Scientist: The target is an SRPBCC domain-containing protein from Pseudomonadota: METIDIHHDLNAPAETVWAFLENYADIQAWWPKDGPVDIDRVEIEGEGVGLIRHIYNHGMPNAVSEQLDYLDPANRTLKLSIVCDRPAGLLQYRATGKVTELNEDRCRLTYHSEFETEPGRVEEARGFLLAAYQLMFTGLEQAAQRQLA

The starting design is a 66-residue minibinder: MATFFEVFAILPKDDYEIFEKMLEYGHKKLGLSWREVMEIIYDAYKNGDEESKKIVEEMREEARKQ

Co-folded model of the target and the binder:
């Protein structure tokens, strides 16, 4: 079992950033629009806790499908897992995201992930995930700042 | 236009764990858009573009300092 523990401080209020993450079905509201990963479409299966977002990235034949496993608005915490078409040699992946307030204008997103990989692909999966998290942090900050402007 | 997936597929193994720091340096320090960073990395590794290779070596060097 491999893990990643990472955080990023965002120049946006915690409630604004959390609102984007809590709206699980609408990742396109915050994923970077000028970034290197274009999402062609998202298909939603289910509703509430247990819902799956099927993310179809441009140029990719299969979706990355992410299930919402846990949602706790009071503690601004969510958990998710990838349930099919796992990239970069991932076999299992689950993550916990938590938003904490630093002050009225800034927050911290803490992300803990646990994953398994095909033999010999740990470095590949880790590199893929770390880069994807950087895009997530960038997109959330941009989206929050666009909303407040 | 090279996507994240296309760039990642051609990365040398030595770059996997520094890739996100290479991206961060290109975007935040060099002032490149994410799209420009991806194109530069793709052109360096896929097409052998010499100007792109120089920039990528700068990205790799700086990423390893972190």
């Amino acid at each position: 079992m491999e893990t990643i523990d990472i955080h990023h401080d965002l120049n946006a209020p915690a409630e604004t950033v959390w609102a984007f993450l809590e709206n699980y079905a609408d990742i396109q509201a915050w994923w970077p629009k000028d970034g290197p990963v274009d999402i062609d479409r998202v298909e939603i299966e289910g509703e509430g806790v247990g819902l799956i977002r099927h993310i179809y990235n441009h140029g990719m034949p299969n979706a990355v499908s992410e299930q919402l496993d846990y949602l706790d608005p009071a503690n601004r915490t969510l958990k998710l897992s990838i349930v099919c078409d796992r990239p970069a040699g991932l076999l299992q992946y689950r993550a916990t995201g938590k938003v904490t307030e630093l002050n009225e204008d800034r927050c911290r997103l803490t992300y803990h992930s646990e994953f398994e990989t095909e033999p010999g692909r740990v470095e590949e999966a880790r590199g893929f995930l770390l880069a994807a998290y950087q895009l997530m942090f960038t997109g959330l900050e941009q989206a929050a700042q666009r909303q407040l402007a | 236009m090279a996507t994240f997936f296309e760039v990642f597929a051609i990365l040398p193994k030595d770059d996997y764990e520094i890739f996100e720091k290479m991206l961060e340096y290109g975007h935040k320090k060099l002032g490149l858009s994410w799209r420009e960073v991806m194109e530069i990395i793709y052109d360096a590794y896929k097409n052998g573009d010499e100007e792109s290779k120089k920039i990528v070596e700068e990205m790799r060097e700086e990423a390893r300092k972190q």

Where do they meet?

Colleague: Every structure and binding outcome here is a computed prediction, not a measurement. The site combines a target helix, including Glu123 through Leu135, with loops around Pro36 and Met60 and the strand residue Asn57. The binder faces it with Phe4, Phe5 and Phe8 on helix 1, Tyr16, Glu17, Phe19 and Glu20 on helix 2, and Trp34 and Met38 on helix 3.

Scientist: Taking that as the working design, could Phe4Gln weaken the interaction?

Colleague: Yes, it is predicted to weaken it greatly. Binder Phe4 lies against target Pro36, Val37, Phe128 and Ala131, and shares a backbone hydrogen bond with Pro36. With glutamine, the binder has no reliable placement. A polar amide probably suits this nonpolar patch poorly.

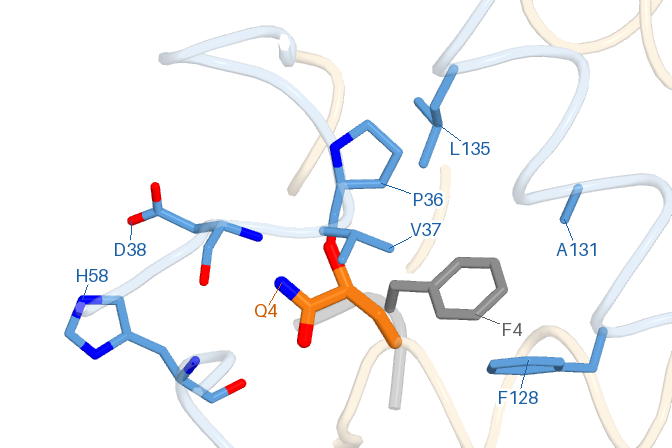
Phe4Gln near target Pro36, Val37, Phe128 and Ala131, with the old side chain gray, the new one orange and target residues blue. Dashes in these pictures mark polar contacts in a single prediction; some don't hold up in repeat predictions, and the text doesn't count them.

Scientist: Does Leu23Pro gain or lose affinity?

Colleague: It loses predicted affinity. Binder Leu23 only grazes target Ala131, yet the variant's binding position becomes uncertain. Proline lacks a backbone hydrogen bond donor, so it may distort helix 2 at this point.

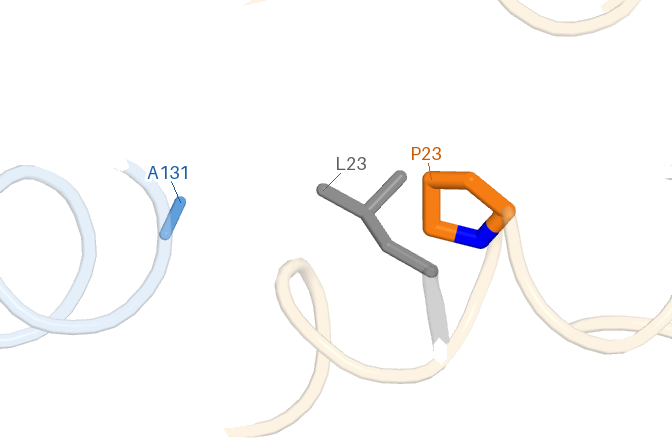
Leu23Pro beside target Ala131.

Scientist: Would ordering Phe5Ile give me a better binder?

Colleague: No, a far worse one is expected. Binder Phe5 rests on target Asn57, Met60 and Phe128, and the variant finds no convincing fit. Isoleucine is also hydrophobic, but its shorter, branched shape presumably cannot span that surface like a flat ring.

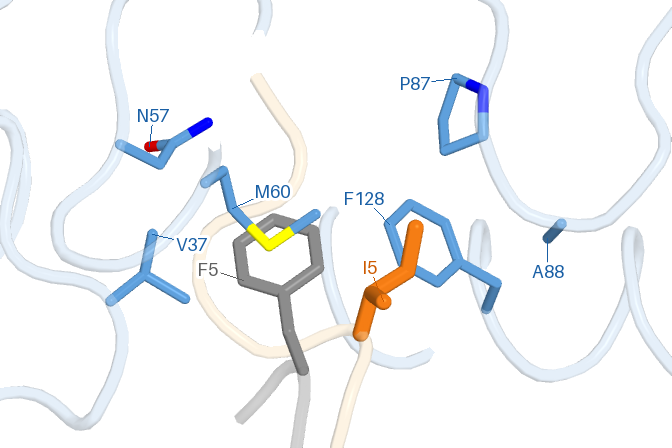
Phe5Ile overlaid on the earlier pose, near target Asn57, Met60 and Phe128.

Scientist: Would Tyr16Arg bind more weakly or more strongly?

Colleague: Much more weakly, by prediction. Binder Tyr16 lies along target Glu123 and Glu124. Arginine looks like a natural partner for those acids, but no dependable complex emerges. Ring packing against their side chains may matter more here than opposite charge.

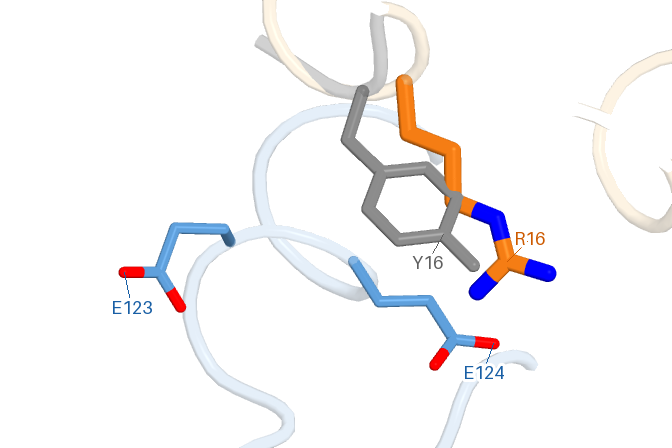
Tyr16Arg overlaid on the earlier pose, beside target Glu123 and Glu124.

Scientist: Is Phe4Val better, worse or the same?

Colleague: Far worse in modelled binding, so the start remains the working design. Valine keeps the position nonpolar, but the binder again cannot be placed reliably. Together with glutamine, this suggests that the patch around target Pro36, Val37 and Ala131 needs bulk as well as hydrophobicity.

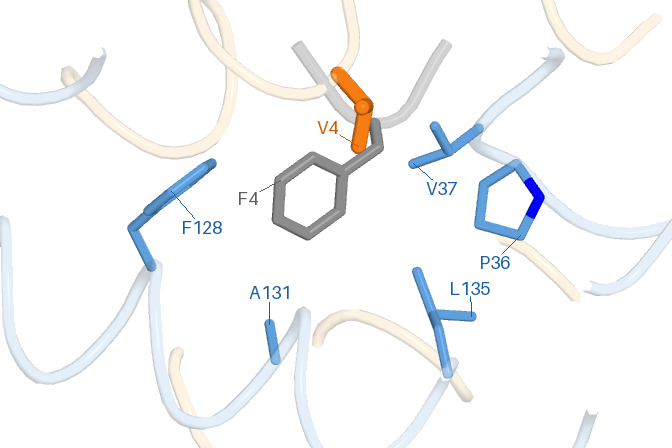
Phe4Val among target Pro36, Val37, Phe128 and Ala131.

Scientist: Could Glu17Leu weaken the interaction?

Colleague: Unlikely; it is predicted to strengthen it, and joins the working design. Binder Glu17 sits against target Glu123, whereas leucine touches both Glu123 and Arg126. It probably removes repulsion between acids while covering the carbon portions of those side chains. Elsewhere, binder Trp34 loses contact with target Leu135.

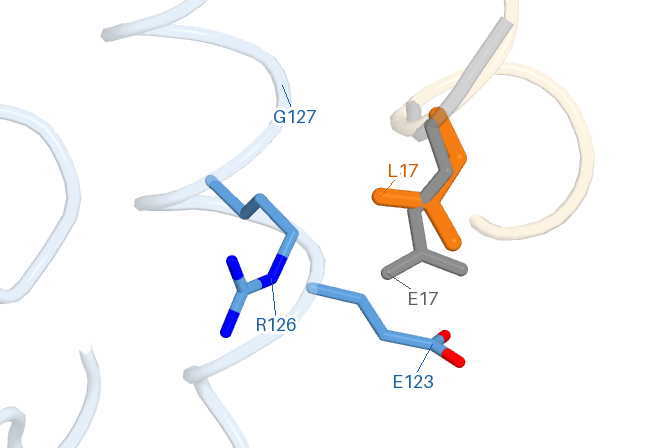
Glu17Leu beside target Glu123, Arg126 and Gly127.

Scientist: Does adding Glu20Tyr gain or lose affinity?

Colleague: It gains a great deal of predicted affinity and is carried forward. Binder Glu20 touches target Leu130, Ala131 and Gln134, hydrogen bonding to the last. Tyrosine gives up that bond and Leu130 but reaches Leu135. A ring plausibly suits this largely nonpolar helix face better than a charge does.

The effects spread. Binder Thr3 now meets target Gly59, binder Leu23 meets target Pro36, and binder Trp34 hydrogen bonds to the backbone of target Asp34. Meanwhile, binder Phe4 loses its backbone bond and its contact with target Phe128, and binder Leu17 leaves target Glu123.

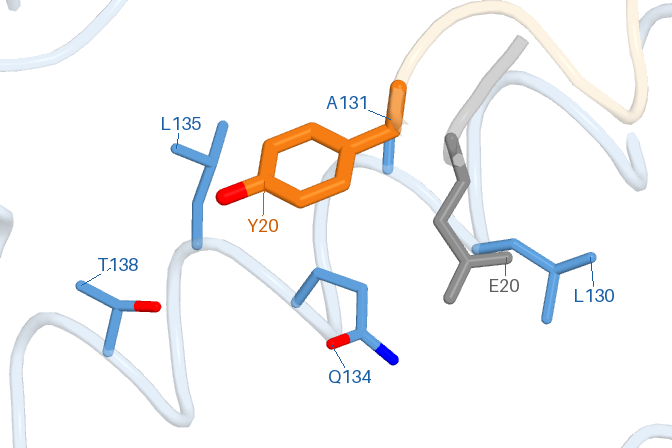
Glu20Tyr near target Leu130, Ala131, Gln134 and Leu135.

Scientist: Would ordering Thr3Tyr give me a better binder than I have now?

Colleague: No, a worse one is predicted. Binder Thr3, in the loop before helix 1, touches target Gly59, and tyrosine adds His58. The contacts do not explain the decline.

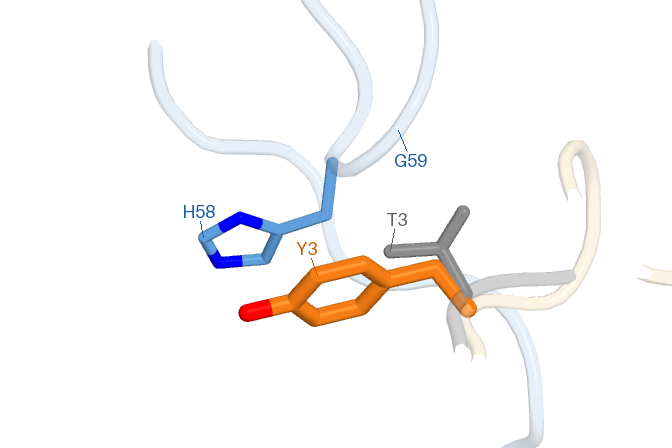
Thr3Tyr beside target His58 and Gly59.

Scientist: Would Lys13Ser bind more weakly or more strongly than the working design?

Colleague: Much more weakly, as modelled. Binder Lys13, on helix 2, only brushes target Gly120, and serine makes no lasting contact. However, binder Asp14 now sits against the like-charged target Glu124. Binder Phe8 loses target Glu124 and Gly127, while binder Phe5 trades target Phe128 for Gly59. The lysine's positive charge may help these acidic surfaces sit together.

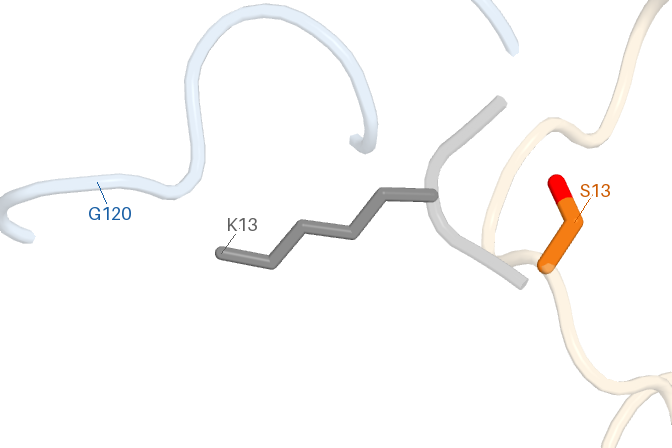
Lys13Ser near target Gly120.

Scientist: Is Trp34Arg better, worse or the same?

Colleague: Far worse in predicted binding. Binder Trp34 covers target Asp34, Gly35 and Pro36 and bonds to that loop's backbone. Arginine instead hydrogen bonds to target Thr138, and the binder shifts. Binder Phe4 and Leu17 recover earlier contacts, but Thr3, Phe5 and Tyr20 lose target Gly59, Val37 and Leu135, respectively. Tryptophan seems to anchor the binder on the loop.

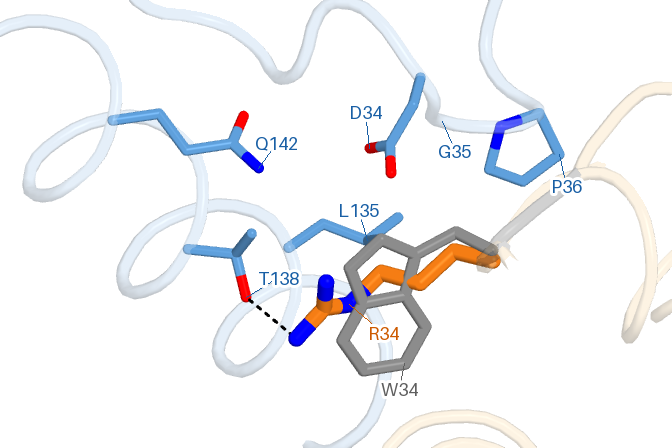
Trp34Arg, with the old binder overlaid on the new pose, near target Asp34, Gly35, Pro36 and Thr138.

Scientist: Could Phe5Lys weaken the interaction?

Colleague: Yes, severely, according to the prediction. Binder Phe5 nestles among target Val37, Asn57, Met60 and Phe128, and lysine holds none of them. The binder moves, gaining contacts through its Phe4 and Phe19 while losing some through Thr3, Tyr20 and Leu23. Burying a charge in that mostly nonpolar patch is probably too costly.

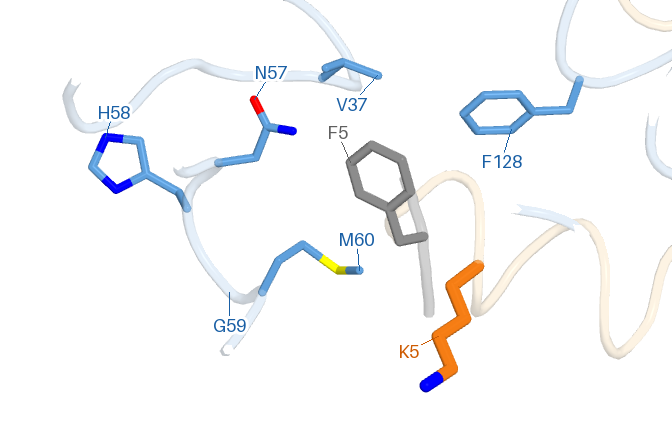
Phe5Lys near target Val37, Asn57, Met60 and Phe128.

Scientist: Does Tyr20Trp/Leu23Phe/Trp34Ser gain or lose affinity?

Colleague: It loses computed affinity. Binder Trp20 retains target Ala131, Gln134 and Leu135, and binder Phe23 retains target Pro36. Binder Ser34 keeps the bond to the target's Asp34 backbone but covers less of that loop. Elsewhere, binder Phe4 regains target Phe128 and binder Thr3 leaves target Gly59. Reduced loop coverage could matter, though no mutation is isolated.

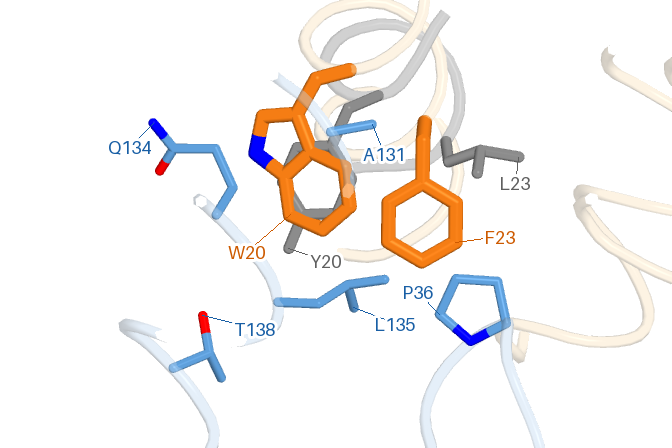
Tyr20Trp/Leu23Phe near target Pro36, Ala131, Gln134 and Leu135.

Scientist: Would ordering Lys13Arg give me a better binder?

Colleague: No, a roughly equivalent one is expected, so lysine stays. Arginine replaces the glancing contact with target Gly120 with a salt bridge to target Glu123. Set beside serine, this suggests that a long, positive side chain is useful, while that particular bridge adds little.

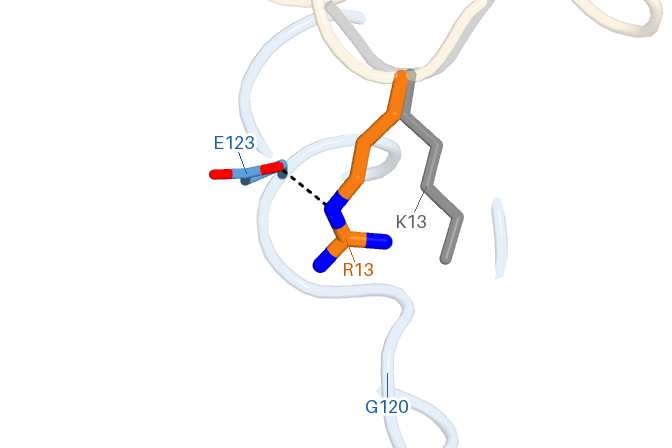
Lys13Arg beside target Gly120 and Glu123.

Scientist: Would Thr3Tyr/Phe8Lys/Tyr16His bind more weakly or more strongly?

Colleague: Far more weakly by prediction, with no trustworthy bound arrangement. In the working design, Thr3 meets target Gly59, Phe8 covers target Glu124, Gly127 and Phe128, and Tyr16 lies on target Glu123 and Glu124. Glycine leaves room for a ring against the helix, which lysine may fill poorly. But histidine also shrinks the ring at position 16, and Thr3Tyr is unfavorable alone, so the blame cannot be assigned.

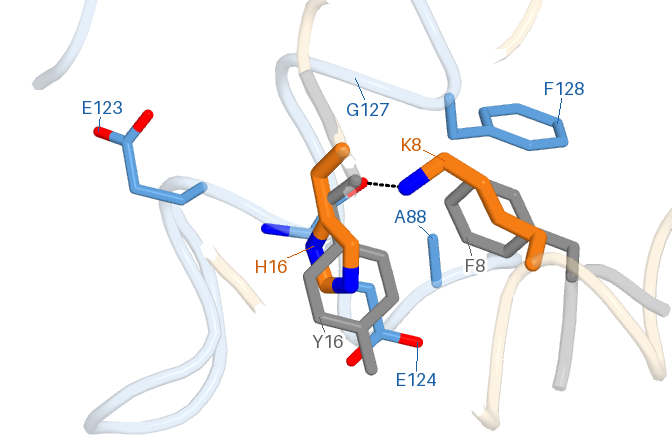
Phe8Lys/Tyr16His near target Glu123, Glu124, Gly127 and Phe128.

Scientist: Is Phe5Trp/Leu17Val/Tyr20Gln better, worse or the same?

Colleague: Worse in modelled binding. Despite its size, binder Trp5 keeps only target Met60 and Phe128, losing Val37 and Asn57. Binder Val17 still meets target Arg126, but binder Gln20 misses target Leu135, and binder Trp34 no longer rests against target Asp34. Thinner packing in several places could be responsible.

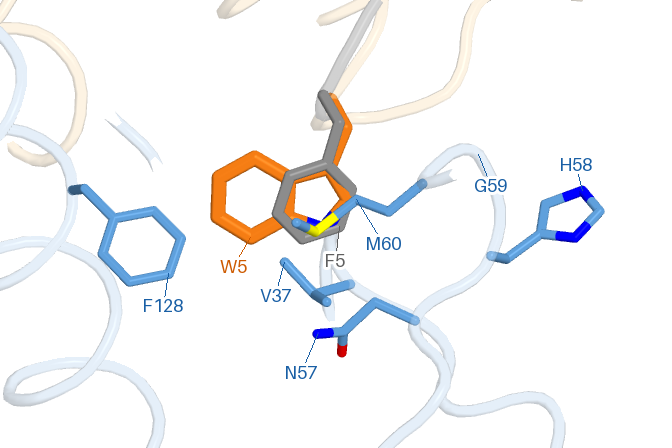
Phe5Trp among target Val37, Asn57, Met60 and Phe128.

Scientist: Could Phe5Tyr/Phe8Gln/Leu17Lys weaken the interaction?

Colleague: Yes, a large weakening is predicted. Binder Tyr5 preserves the phenylalanine's contacts, but binder Gln8 keeps only target Phe128. Binder Lys17 leaves target Arg126, perhaps repelled, and merely skims Gly127 and Leu130. Binder Tyr20 gains target Pro36. The lost packing points toward positions 8 and 17, without clearing the added hydroxyl at position 5.

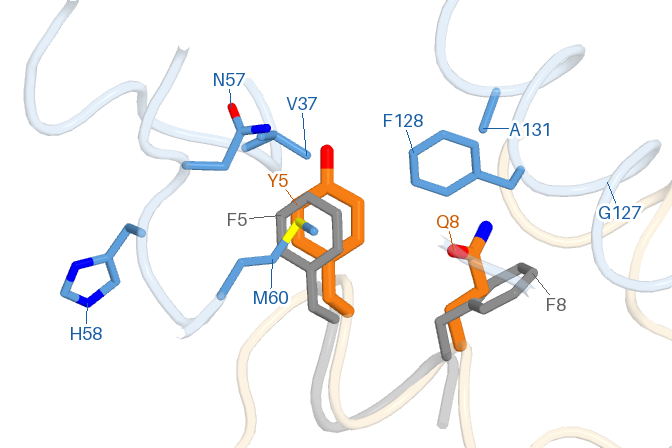
Phe5Tyr/Phe8Gln near target Val37, Met60, Gly127 and Phe128.

Scientist: Does Phe4Ser/Phe5Tyr/Tyr20Ser gain or lose affinity?

Colleague: It loses much of its predicted affinity, and its placement is unresolved. The serines remove the rings that cover target Pro36, Val37, Ala131, Gln134 and Leu135, while binder Tyr5 adds a hydroxyl to the ring that meets target Met60 in the working design. Lost nonpolar bulk fits the other position 4 variants, although these mutations cannot be separated.

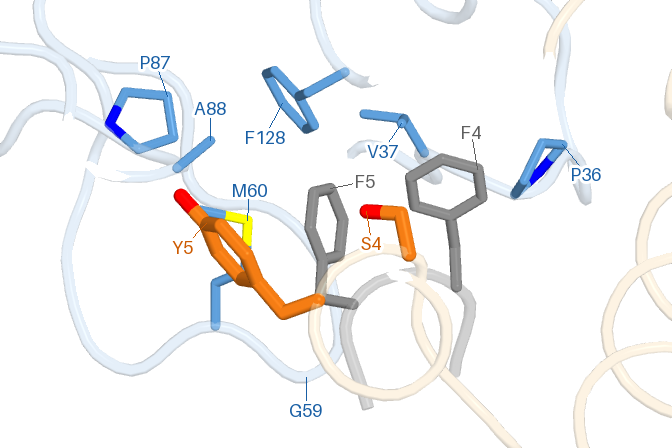
Phe4Ser/Phe5Tyr near target Pro36, Val37, Met60 and Phe128.

Scientist: Would ordering Tyr16Phe/Lys21Pro/Met38Leu give me a better binder?

Colleague: Yes, a better one is predicted, and all three enter the working design. Binder Phe16 stays against target Glu123 and Glu124, suggesting that the hydroxyl is dispensable. Position 21, on helix 2, has no persistent target contact as lysine or proline. Binder Leu38 touches target Pro36 more lightly than methionine does. These contacts do not explain the gain, and no single mutation earns the credit.

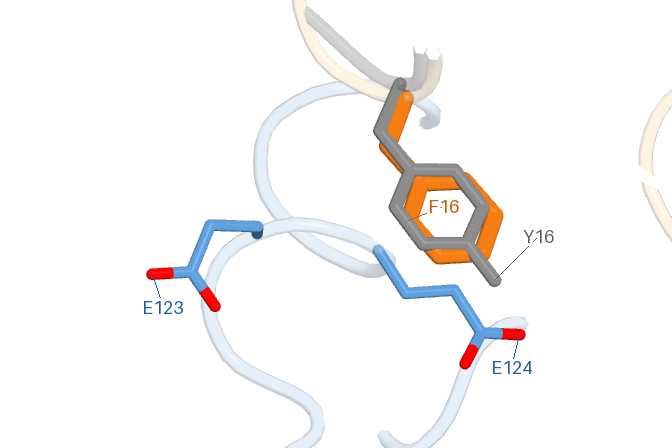
Tyr16Phe beside target Glu123 and Glu124.

Scientist: Would Phe5Gln/Leu17Glu/Leu38Met bind more weakly or more strongly?

Colleague: Much more weakly, as computed. Binder Gln5 keeps target Met60 and Phe128 but loses Val37, Asn57 and Gly59. Binder Glu17 keeps target Arg126 and trades Glu123 for Leu130, while binder Met38 settles back onto target Pro36. Binder Phe4 also gains target Phe128, and binder Thr3 loses target His58. Earlier single mutations make positions 5 and 17 the likely causes, though neither is isolated here.

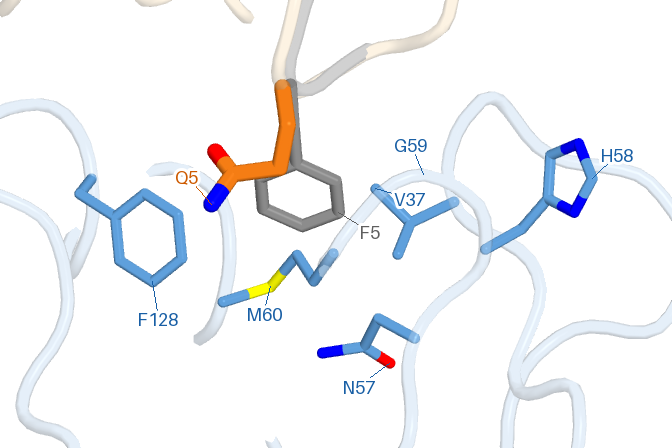
Phe5Gln near target Val37, Asn57, Gly59, Met60 and Phe128.

Scientist: Which design is best overall?

Colleague: The one carrying Tyr16Phe/Glu17Leu/Glu20Tyr/Lys21Pro/Met38Leu. Its interface is confidently modelled, and it is predicted to bind far better than the start. Its sequence is: MATFFEVFAILPKDDFLIFYPMLEYGHKKLGLSWREVLEIIYDAYKNGDEESKKIVEEMREEARKQ

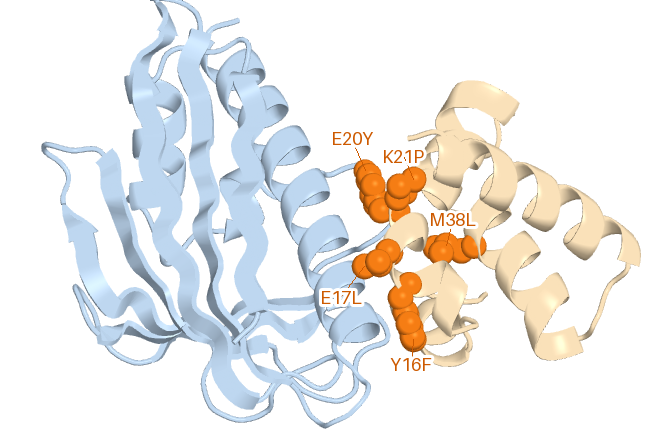
The final complex, with the target pale blue, the binder pale orange and side chains that differ from the start as orange spheres.

Scientist: So what does this target want from a binder?

Colleague: The predictions favor a broad aromatic face. On helix 1, that means Phe4 against target Pro36, Val37 and Ala131, Phe5 among target Val37, Asn57, Met60 and Phe128, and probably Phe8 over target Gly127, although position 8 changes only in combinations.

On helix 2, they favor lysine or arginine at 13 near the target's acids, phenylalanine or tyrosine at 16 along target Glu123 and Glu124, leucine at 17 against target Glu123 and Arg126, and tyrosine at 20 over target Ala131, Gln134 and Leu135. On helix 3, they favor Trp34, which both covers the target's Asp34 to Pro36 loop and hydrogen bonds to its backbone.

They disfavor smaller, polar or charged replacements for those rings, glutamate at binder positions 17 and 20, serine at 13, tyrosine at 3 and proline at 23, though proline is tolerated at 21. An extra contact or salt bridge does not by itself improve predicted binding, and even beside the target's charged residues, well-fitted nonpolar side chains are often preferred.